Researcher: The target is a DUF4440 domain-containing protein from Pseudomonadota. Its site mixes acidic and basic side chains with tyrosines and small hydrophobic patches, so a binder has to cover nonpolar surface while finding partners for the polar groups it shields from water. Our binder is a nanobody, numbered sequentially along its chain rather than by an antibody scheme.

The target sequence is MINMTDEQILTELKSREPIFHREEFGRKRHDFEAMMDEGFWEVGASGNIYTKDHVLDGLEERYSKSYEETWQNPRDFKCRQLSEDTFLLTYTLTQDKTRITRRSTIWKFYDGNWKIMYHQGTVVC

The starting nanobody is QWQLVESGGGLVQAGGSLRLSCTASGFTFSTSVMGWYRQTAGNEREWVAFISEVGITAYADSVEGRFTISRDNAKNTVYLQMNSLKPEDTAVYYCAARIYHDSPGLVSSYWGQGTPVTVSS

The two are predicted to dock like this:
Amino acid sequence: MINMTDEQILTELKSREPIFHREEFGRKRHDFEAMMDEGFWEVGASGNIYTKDHVLDGLEERYSKSYEETWQNPRDFKCRQLSEDTFLLTYTLTQDKTRITRRSTIWKFYDGNWKIMYHQGTVVC
Amino acid sequence: QWQLVESGGGLVQAGGSLRLSCTASGFTFSTSVMGWYRQTAGNEREWVAFISEVGITAYADSVEGRFTISRDNAKNTVYLQMNSLKPEDTAVYYCAARIYHDSPGLVSSYWGQGTPVTVSS
Repeated sequence: MINMTDEQILTELKSREPIFHREEFGRKRHDFEAMMDEGFWEVGASGNIYTKDHVLDGLEERYSKSYEETWQNPRDFKCRQLSEDTFLLTYTLTQDKTRITRRSTIWKFYDGNWKIMYHQGTVVC
Repeated sequence: QWQLVESGGGLVQAGGSLRLSCTASGFTFSTSVMGWYRQTAGNEREWVAFISEVGITAYADSVEGRFTISRDNAKNTVYLQMNSLKPEDTAVYYCAARIYHDSPGLVSSYWGQGTPVTVSS
């Protein structure tokens, strides 16, 4: 059983989002892999599917060079408990002033560690 | 690969209008955020307007109410309708495409060659 209040869980998960954009949680492949469930996968806001290894390869390449951060104003966070150790976190992002996406991340608590199981983005029309 | 070709620039009197066009080739236009920037000599490029892949728009304060950005995905073309032009709108106007790669928020930017606009008083 997780020993945290709903408010504490929300605060913890917000501090980790936008996922993989928080350098305080590391910049190396093994740092990112440690945040991922064994079966992690995602659907991008474009509708494309990405496997865990594809995401890890992309993150490793991203942090090997300069990149432009476009993930701005994460807001409207909501956390819903799905099971004893599994939570749905949803939020909104803006990119380039006009591109608004809704984000969903499924988080699971593993022996004192938070791992993501799934991420999905959707472009707001 | 990617090509952005601007057209429609030129010389116009203050108070006049111009319509800029930018045609994209090389990959899917409909999933890109499109925009316009402008640049005067000795200065950094200034953002003018964006239009998202779903048609949501934003404008710089200096042009809002006078400029309208639009897109025609069937023609892979973005437009900038510039009305009530002022001498301070004189610049080289650049079309921009922003491709959002879903995996970890990477973005690729592509630029056109620029089309000069001169607004005389």

Modeller: All the structures and binding effects here are computed, and only experiments could confirm them. In the starting model, the nanobody's CDR2 and neighbouring residues cover the target's D96 to R99 stretch. From CDR3, R98 forms salt bridges with target E68 and D96, Y100 hydrogen-bonds to that same D96, and D102 hydrogen-bonds to target A45, S46 and Y50.

Researcher: What happens when the nanobody carries S52Q and T57L in CDR2, plus Y100W in CDR3?

Modeller: Predicted affinity falls sharply. In the parent, S52 rests against target T98 and T57 grazes it, while Y100 lies against target Q95, D96 and R99. The mutant has no reliable pose, so its contacts are unknown. All three side chains grow, which makes crowding plausible, but no single substitution can be blamed.

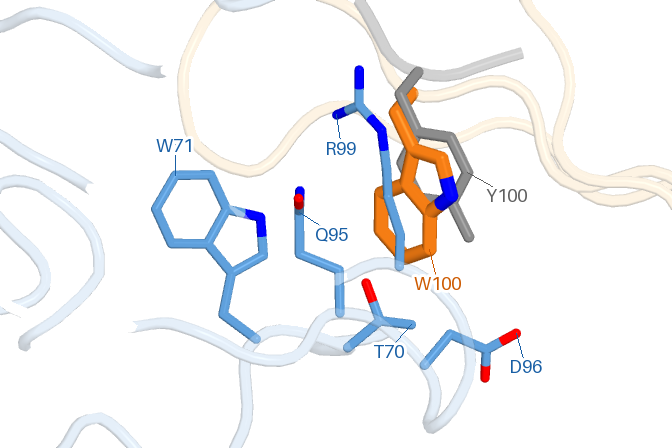
Y100W near target Q95, D96 and R99, with the old side chain in gray, the new one in orange and target residues in blue. The close-ups each come from a single predicted structure, whose polar contacts are dashed; a bond that most other predictions lack is treated as absent in the text.

Researcher: And V54I and I56F in CDR2, with S103I in CDR3?

Modeller: Predicted binding is weaker. The parent's V54 touches target V123 and C125, its I56 meets target T98, and its S103 sits against target Y50. The extra hydrophobic bulk may not fit, though the mutant's placement is too uncertain to show that.

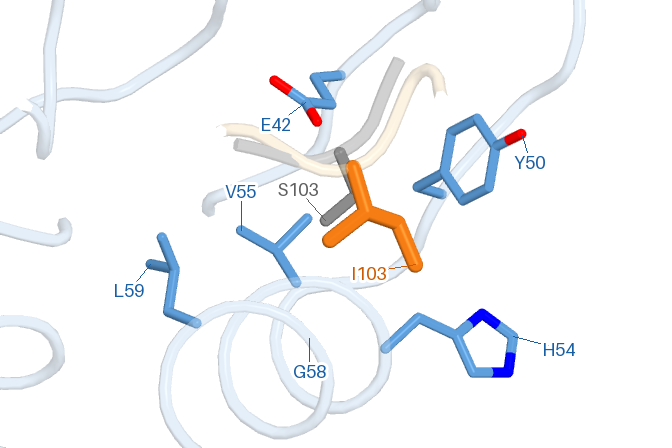
S103I with target E42, Y50, H54 and V55.

Researcher: How about S52Q with two CDR3 substitutions, S103Q and S109T?

Modeller: That combination is predicted to be strongly deleterious. Two compact serines, lying against target T98 and Y50, become longer glutamines, while the parent's S109 only brushes target E68. No dependable pose emerges, so a lack of room at binder positions 52 and 103 is only an inference.

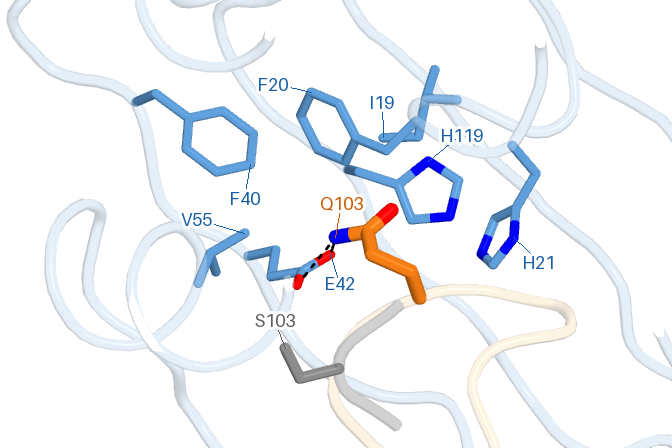
S103Q with target F20, H21, E42 and V55.

Researcher: What do I56D and Y100H do?

Modeller: They are predicted to be neutral together, and the starting design remains the parent. H100 keeps the tyrosine's contacts with target Q95, D96 and R99, including the hydrogen bond to D96. Histidine likewise offers a flat ring with a hydrogen-bond donor. Binder position 56 exchanges its packing against target T98 for a backbone hydrogen bond, and binder S103 gains a hydrogen bond to target E42, without a net benefit.

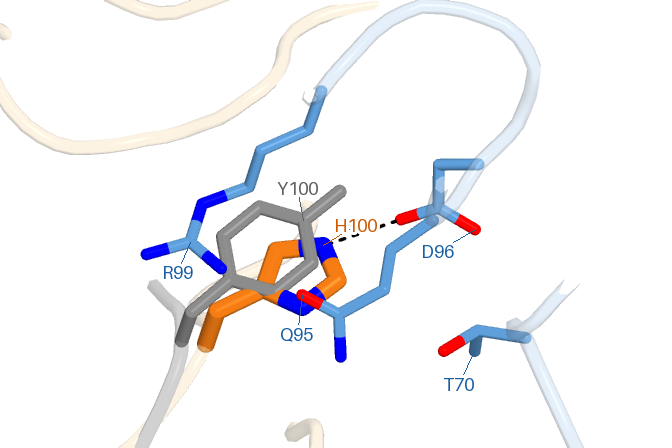
Y100H with target T70, Q95, D96 and R99.

Researcher: Suppose CDR3 takes Y100R, G105I and V107L.

Modeller: Predicted affinity falls. The pose shifts, and R100 still touches target R99 but loses the tyrosine's contacts with Q95 and D96. I105 reaches target V55 and L59, where glycine had little contact with anything, and L107 lies against target T70 as valine did. The new hydrophobic contact may be too little to repay the losses at binder position 100.

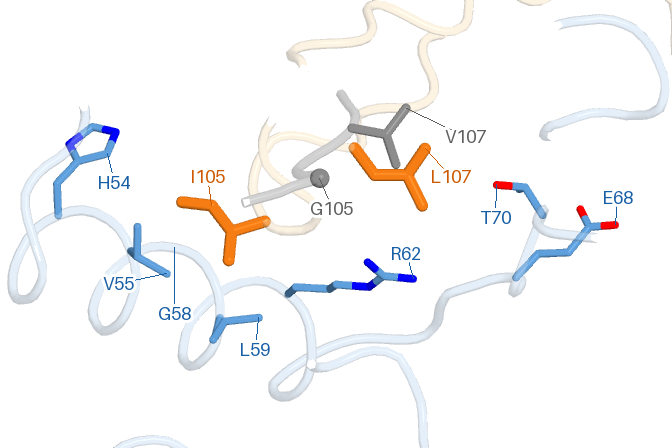
G105I and V107L near target V55, L59, R62 and T70, with the old binder laid onto the new pose.

Researcher: What about T57S, S103A and V107D?

Modeller: This mutant is predicted to bind more weakly. Binder position 57 still only grazes target T98, and D107 hydrogen-bonds to target T70 in place of valine's packing. A103 loses serine's contact with target Y50. The neighbouring binder D102 also lets go of Y50, although it gains salt bridges to target R99 and R103. Those new charge pairs apparently do not make up for what is disturbed.

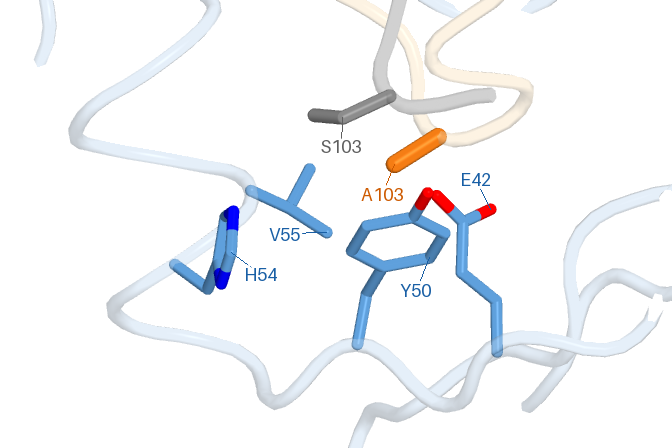
S103A with target E42, Y50, H54 and V55.

Researcher: And I56V, S103K and S109Y?

Modeller: The set is predicted to be deleterious. The shorter V56 loses most of isoleucine's contact with target T98, K103 still lies against target Y50, and Y109 only skims target E68 and T70. A backbone hydrogen bond to target R62 passes from binder P104 to G105. Looser packing may contribute, but these contacts offer no clear explanation.

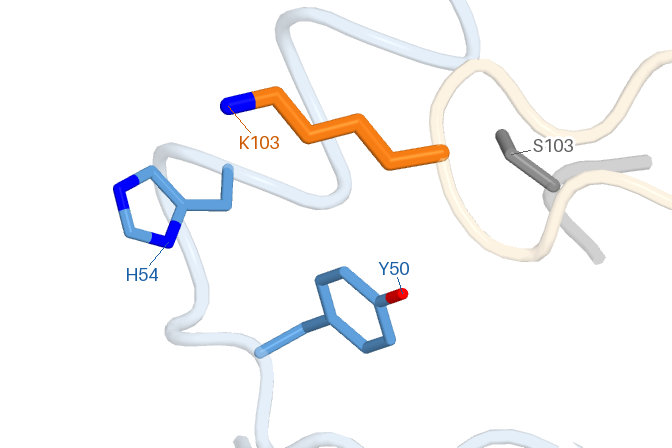
S103K beside target Y50 and H54, with the old binder laid onto the new pose.

Researcher: How does A58G in CDR2 fare with Y100I and S103H?

Modeller: Predicted binding is much weaker, and the mutant cannot be placed with confidence. The parent's A58 makes only glancing contact with target K97 and T98. Isoleucine at binder position 100 has neither a ring nor a side-chain donor for target D96, and histidine at 103 needs more room than serine. Either could matter.

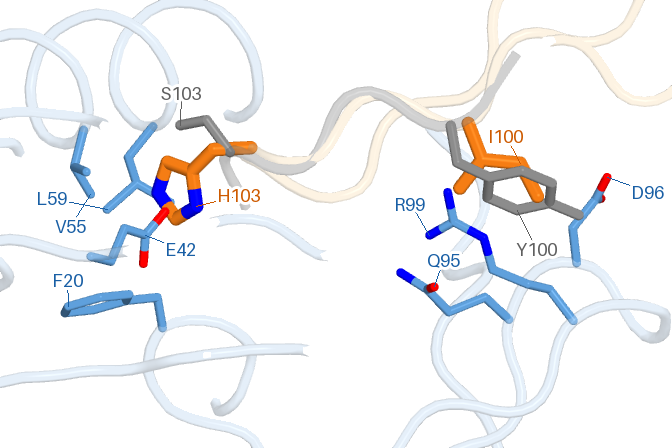
Y100I and S103H with target E42, V55, Q95, D96 and R99.

Researcher: What if V33D in CDR1 is paired with R98I in CDR3?

Modeller: Predicted affinity drops steeply. The parent's V33 rests on target R99, and its R98 pairs with target E68 and D96. There is no trustworthy new pose, but isoleucine cannot form those salt bridges, and the aspartate may bring negative charge too near target D96.

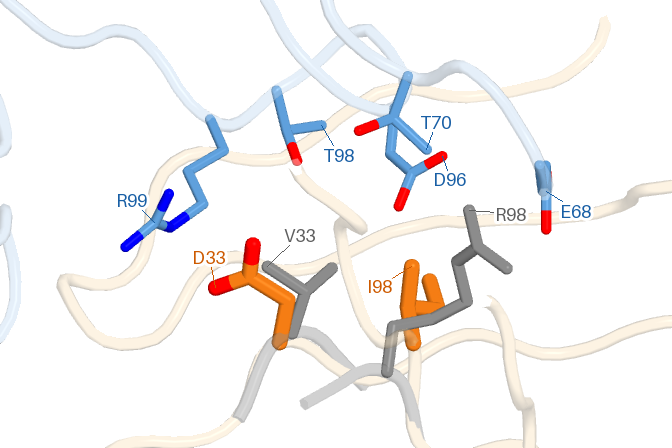
R98I and V33D near target E68, D96 and R99, with the mutant laid onto the earlier design's pose.

Researcher: And V33Q with R98H, at the same positions?

Modeller: These too are predicted to be strongly deleterious, and the pose is again unresolved. Histidine is shorter than arginine and mostly uncharged, so both mutants fit a need for a long cation facing the target's acids. Both also replace binder V33 with a polar residue, however, so the two effects cannot be separated.

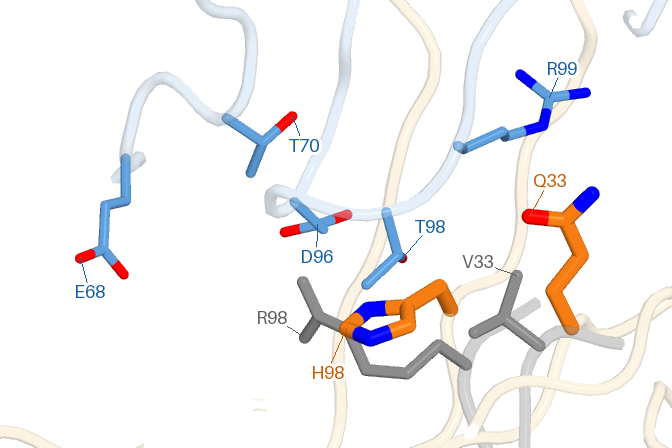
R98H and V33Q with target E68, D96 and R99.

Researcher: What comes of S52F with Y100F?

Modeller: A large fall in predicted affinity. F100 keeps the ring but lacks the hydroxyl to offer target D96, while F52 puts a bulky group where serine meets target T98. Without a credible pose, a missing hydrogen bond and a clash both remain possible.

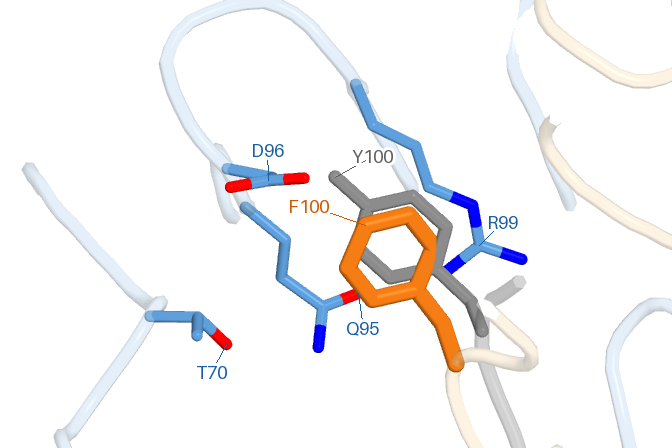
Y100F with target T70, Q95, D96 and R99.

Researcher: How about E53S in CDR2 with G105T in CDR3?

Modeller: Predicted affinity rises sharply, and this mutant becomes the parent. The pose shifts. Where glycine hardly met the target, T105 packs against target F20 and V55, makes backbone hydrogen bonds to H21 and E42, and adds a further hydrogen bond to E42. Threonine's methyl and hydroxyl seem suited to this mixed patch. Binder S103 also gains a hydrogen bond to target E42, and binder V33 and R98 settle against target D96.

There are losses too. S53 gives up glutamate's salt bridge to target R99 and has no lasting contact, binder P104 loses its hydrogen bond to target R62, and binder V107 leaves target T70. The threonine is a tempting explanation, but the gain belongs to the pair.

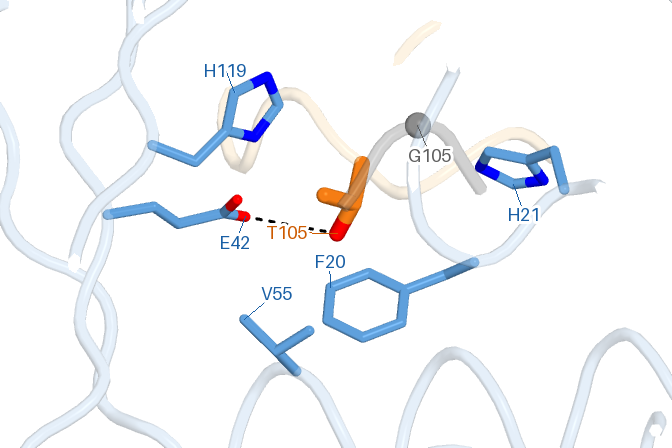
G105T near target F20, H21, E42 and V55, with the old binder laid onto the new pose.

Researcher: On that parent, what do T31I in CDR1 and T105G and S108D in CDR3 do?

Modeller: Predicted binding is weaker. Returning to glycine removes the threonine's packing and hydrogen bonds, leaving a light touch on target H21. Binder position 31 has no stable contact in either form, and D108, like serine, only grazes target R62. Binder R98 also loses its salt bridge to target E68. New packing by binder P104 and L106 along the target's helix appears not to compensate.

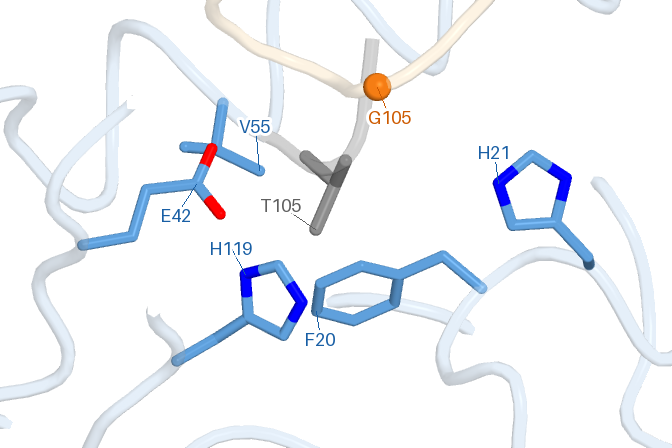
T105G with target F20, H21, E42 and V55.

Researcher: And T105G and S108D together with I99E, also in CDR3?

Modeller: That set is predicted to be beneficial, and it is carried forward as the new parent. The threonine's contacts disappear again, but now D108 forms a salt bridge with target R62. Binder H101 packs against and hydrogen-bonds to the same arginine, and binder Y100 gains a hydrogen bond to target T70, while binder P104 leaves target E42 to G44.

E99 has no persistent target contact, and neither did isoleucine. Because this mutant differs from the previous one only at binder positions 31 and 99, the glutamate may act indirectly by shaping CDR3, though the absence of T31I could also matter.

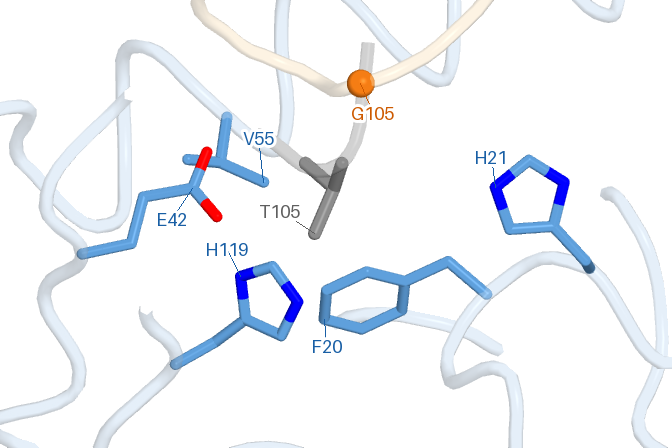
T105G with target F20, H21, E42, V55 and H119.

Researcher: What happens with I56F, Y100T and S103D?

Modeller: Predicted affinity falls far below the parent's. In that parent, I56 meets target T98, Y100 hydrogen-bonds to target T70 and D96, and S103 hydrogen-bonds to target E42 and, through a backbone interaction, H54. The mutant has no convincing pose. Threonine is probably too short to replace the tyrosine, and aspartate could repel target E42.

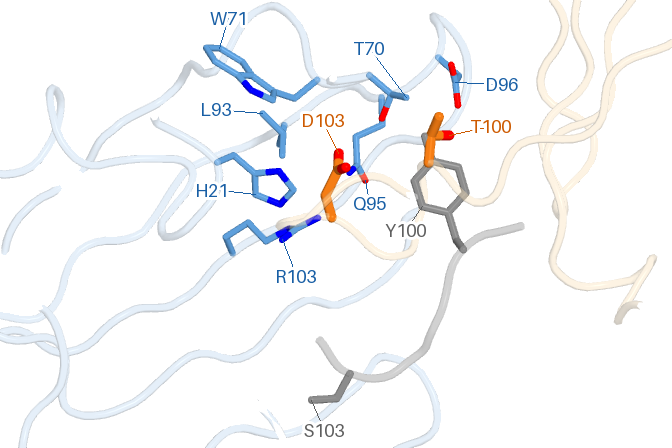
S103D and Y100T near target H21, T70, Q95 and D96, with the mutant laid onto the earlier design's pose.

Researcher: Which design comes out best overall?

Modeller: The one carrying E53S, I99E and S108D, with position 105 back at its original glycine. Its predicted binding is much stronger than the starting nanobody's, and its interface is modelled with confidence.

Its sequence is QWQLVESGGGLVQAGGSLRLSCTASGFTFSTSVMGWYRQTAGNEREWVAFISSVGITAYADSVEGRFTISRDNAKNTVYLQMNSLKPEDTAVYYCAAREYHDSPGLVDSYWGQGTPVTVSS

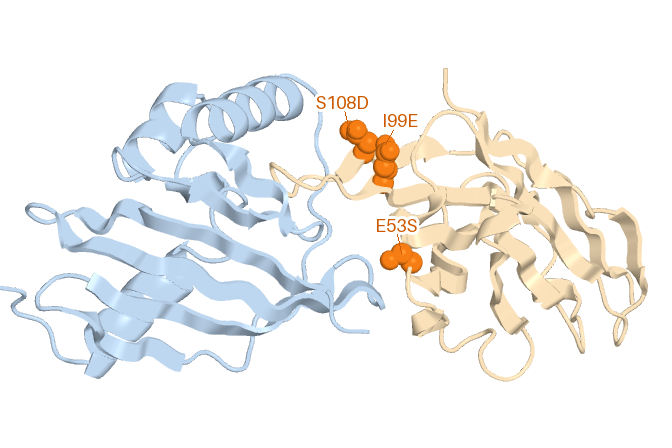
The whole final complex, with the target in pale blue, the binder in pale orange and the side chains that differ from the start as orange spheres.

Researcher: So what does this target want from a binder?

Modeller: The predictions favor an interface carried mainly by CDR3. Facing target D96, they favor arginine at binder position 98 and a hydrogen-bonding single ring at 100, either tyrosine or, in one neutral pairing, histidine. Binder D102 supplies hydrogen bonds to target A45, S46 and Y50, and a small, polar S103 serves target E42 and Y50. The nonpolar P104 and L106 of the binder cover the helix around target L59, its V107 meets target Y67 and T70, and its H101 and acidic D108 engage target R62. Outside CDR3, binder V33, W47, F50, S52 and I56 enclose target D96 to R99.

The salt bridge from binder position 53 appears dispensable, and position 105 can be threonine or glycine depending on the rest of the sequence. The predictions disfavor mutants that enlarge binder S52, replace S103, remove the ring or donor at 100, or lose R98 while making V33 polar. Those cautions all come from combined substitutions, so they apply less certainly to any one alone.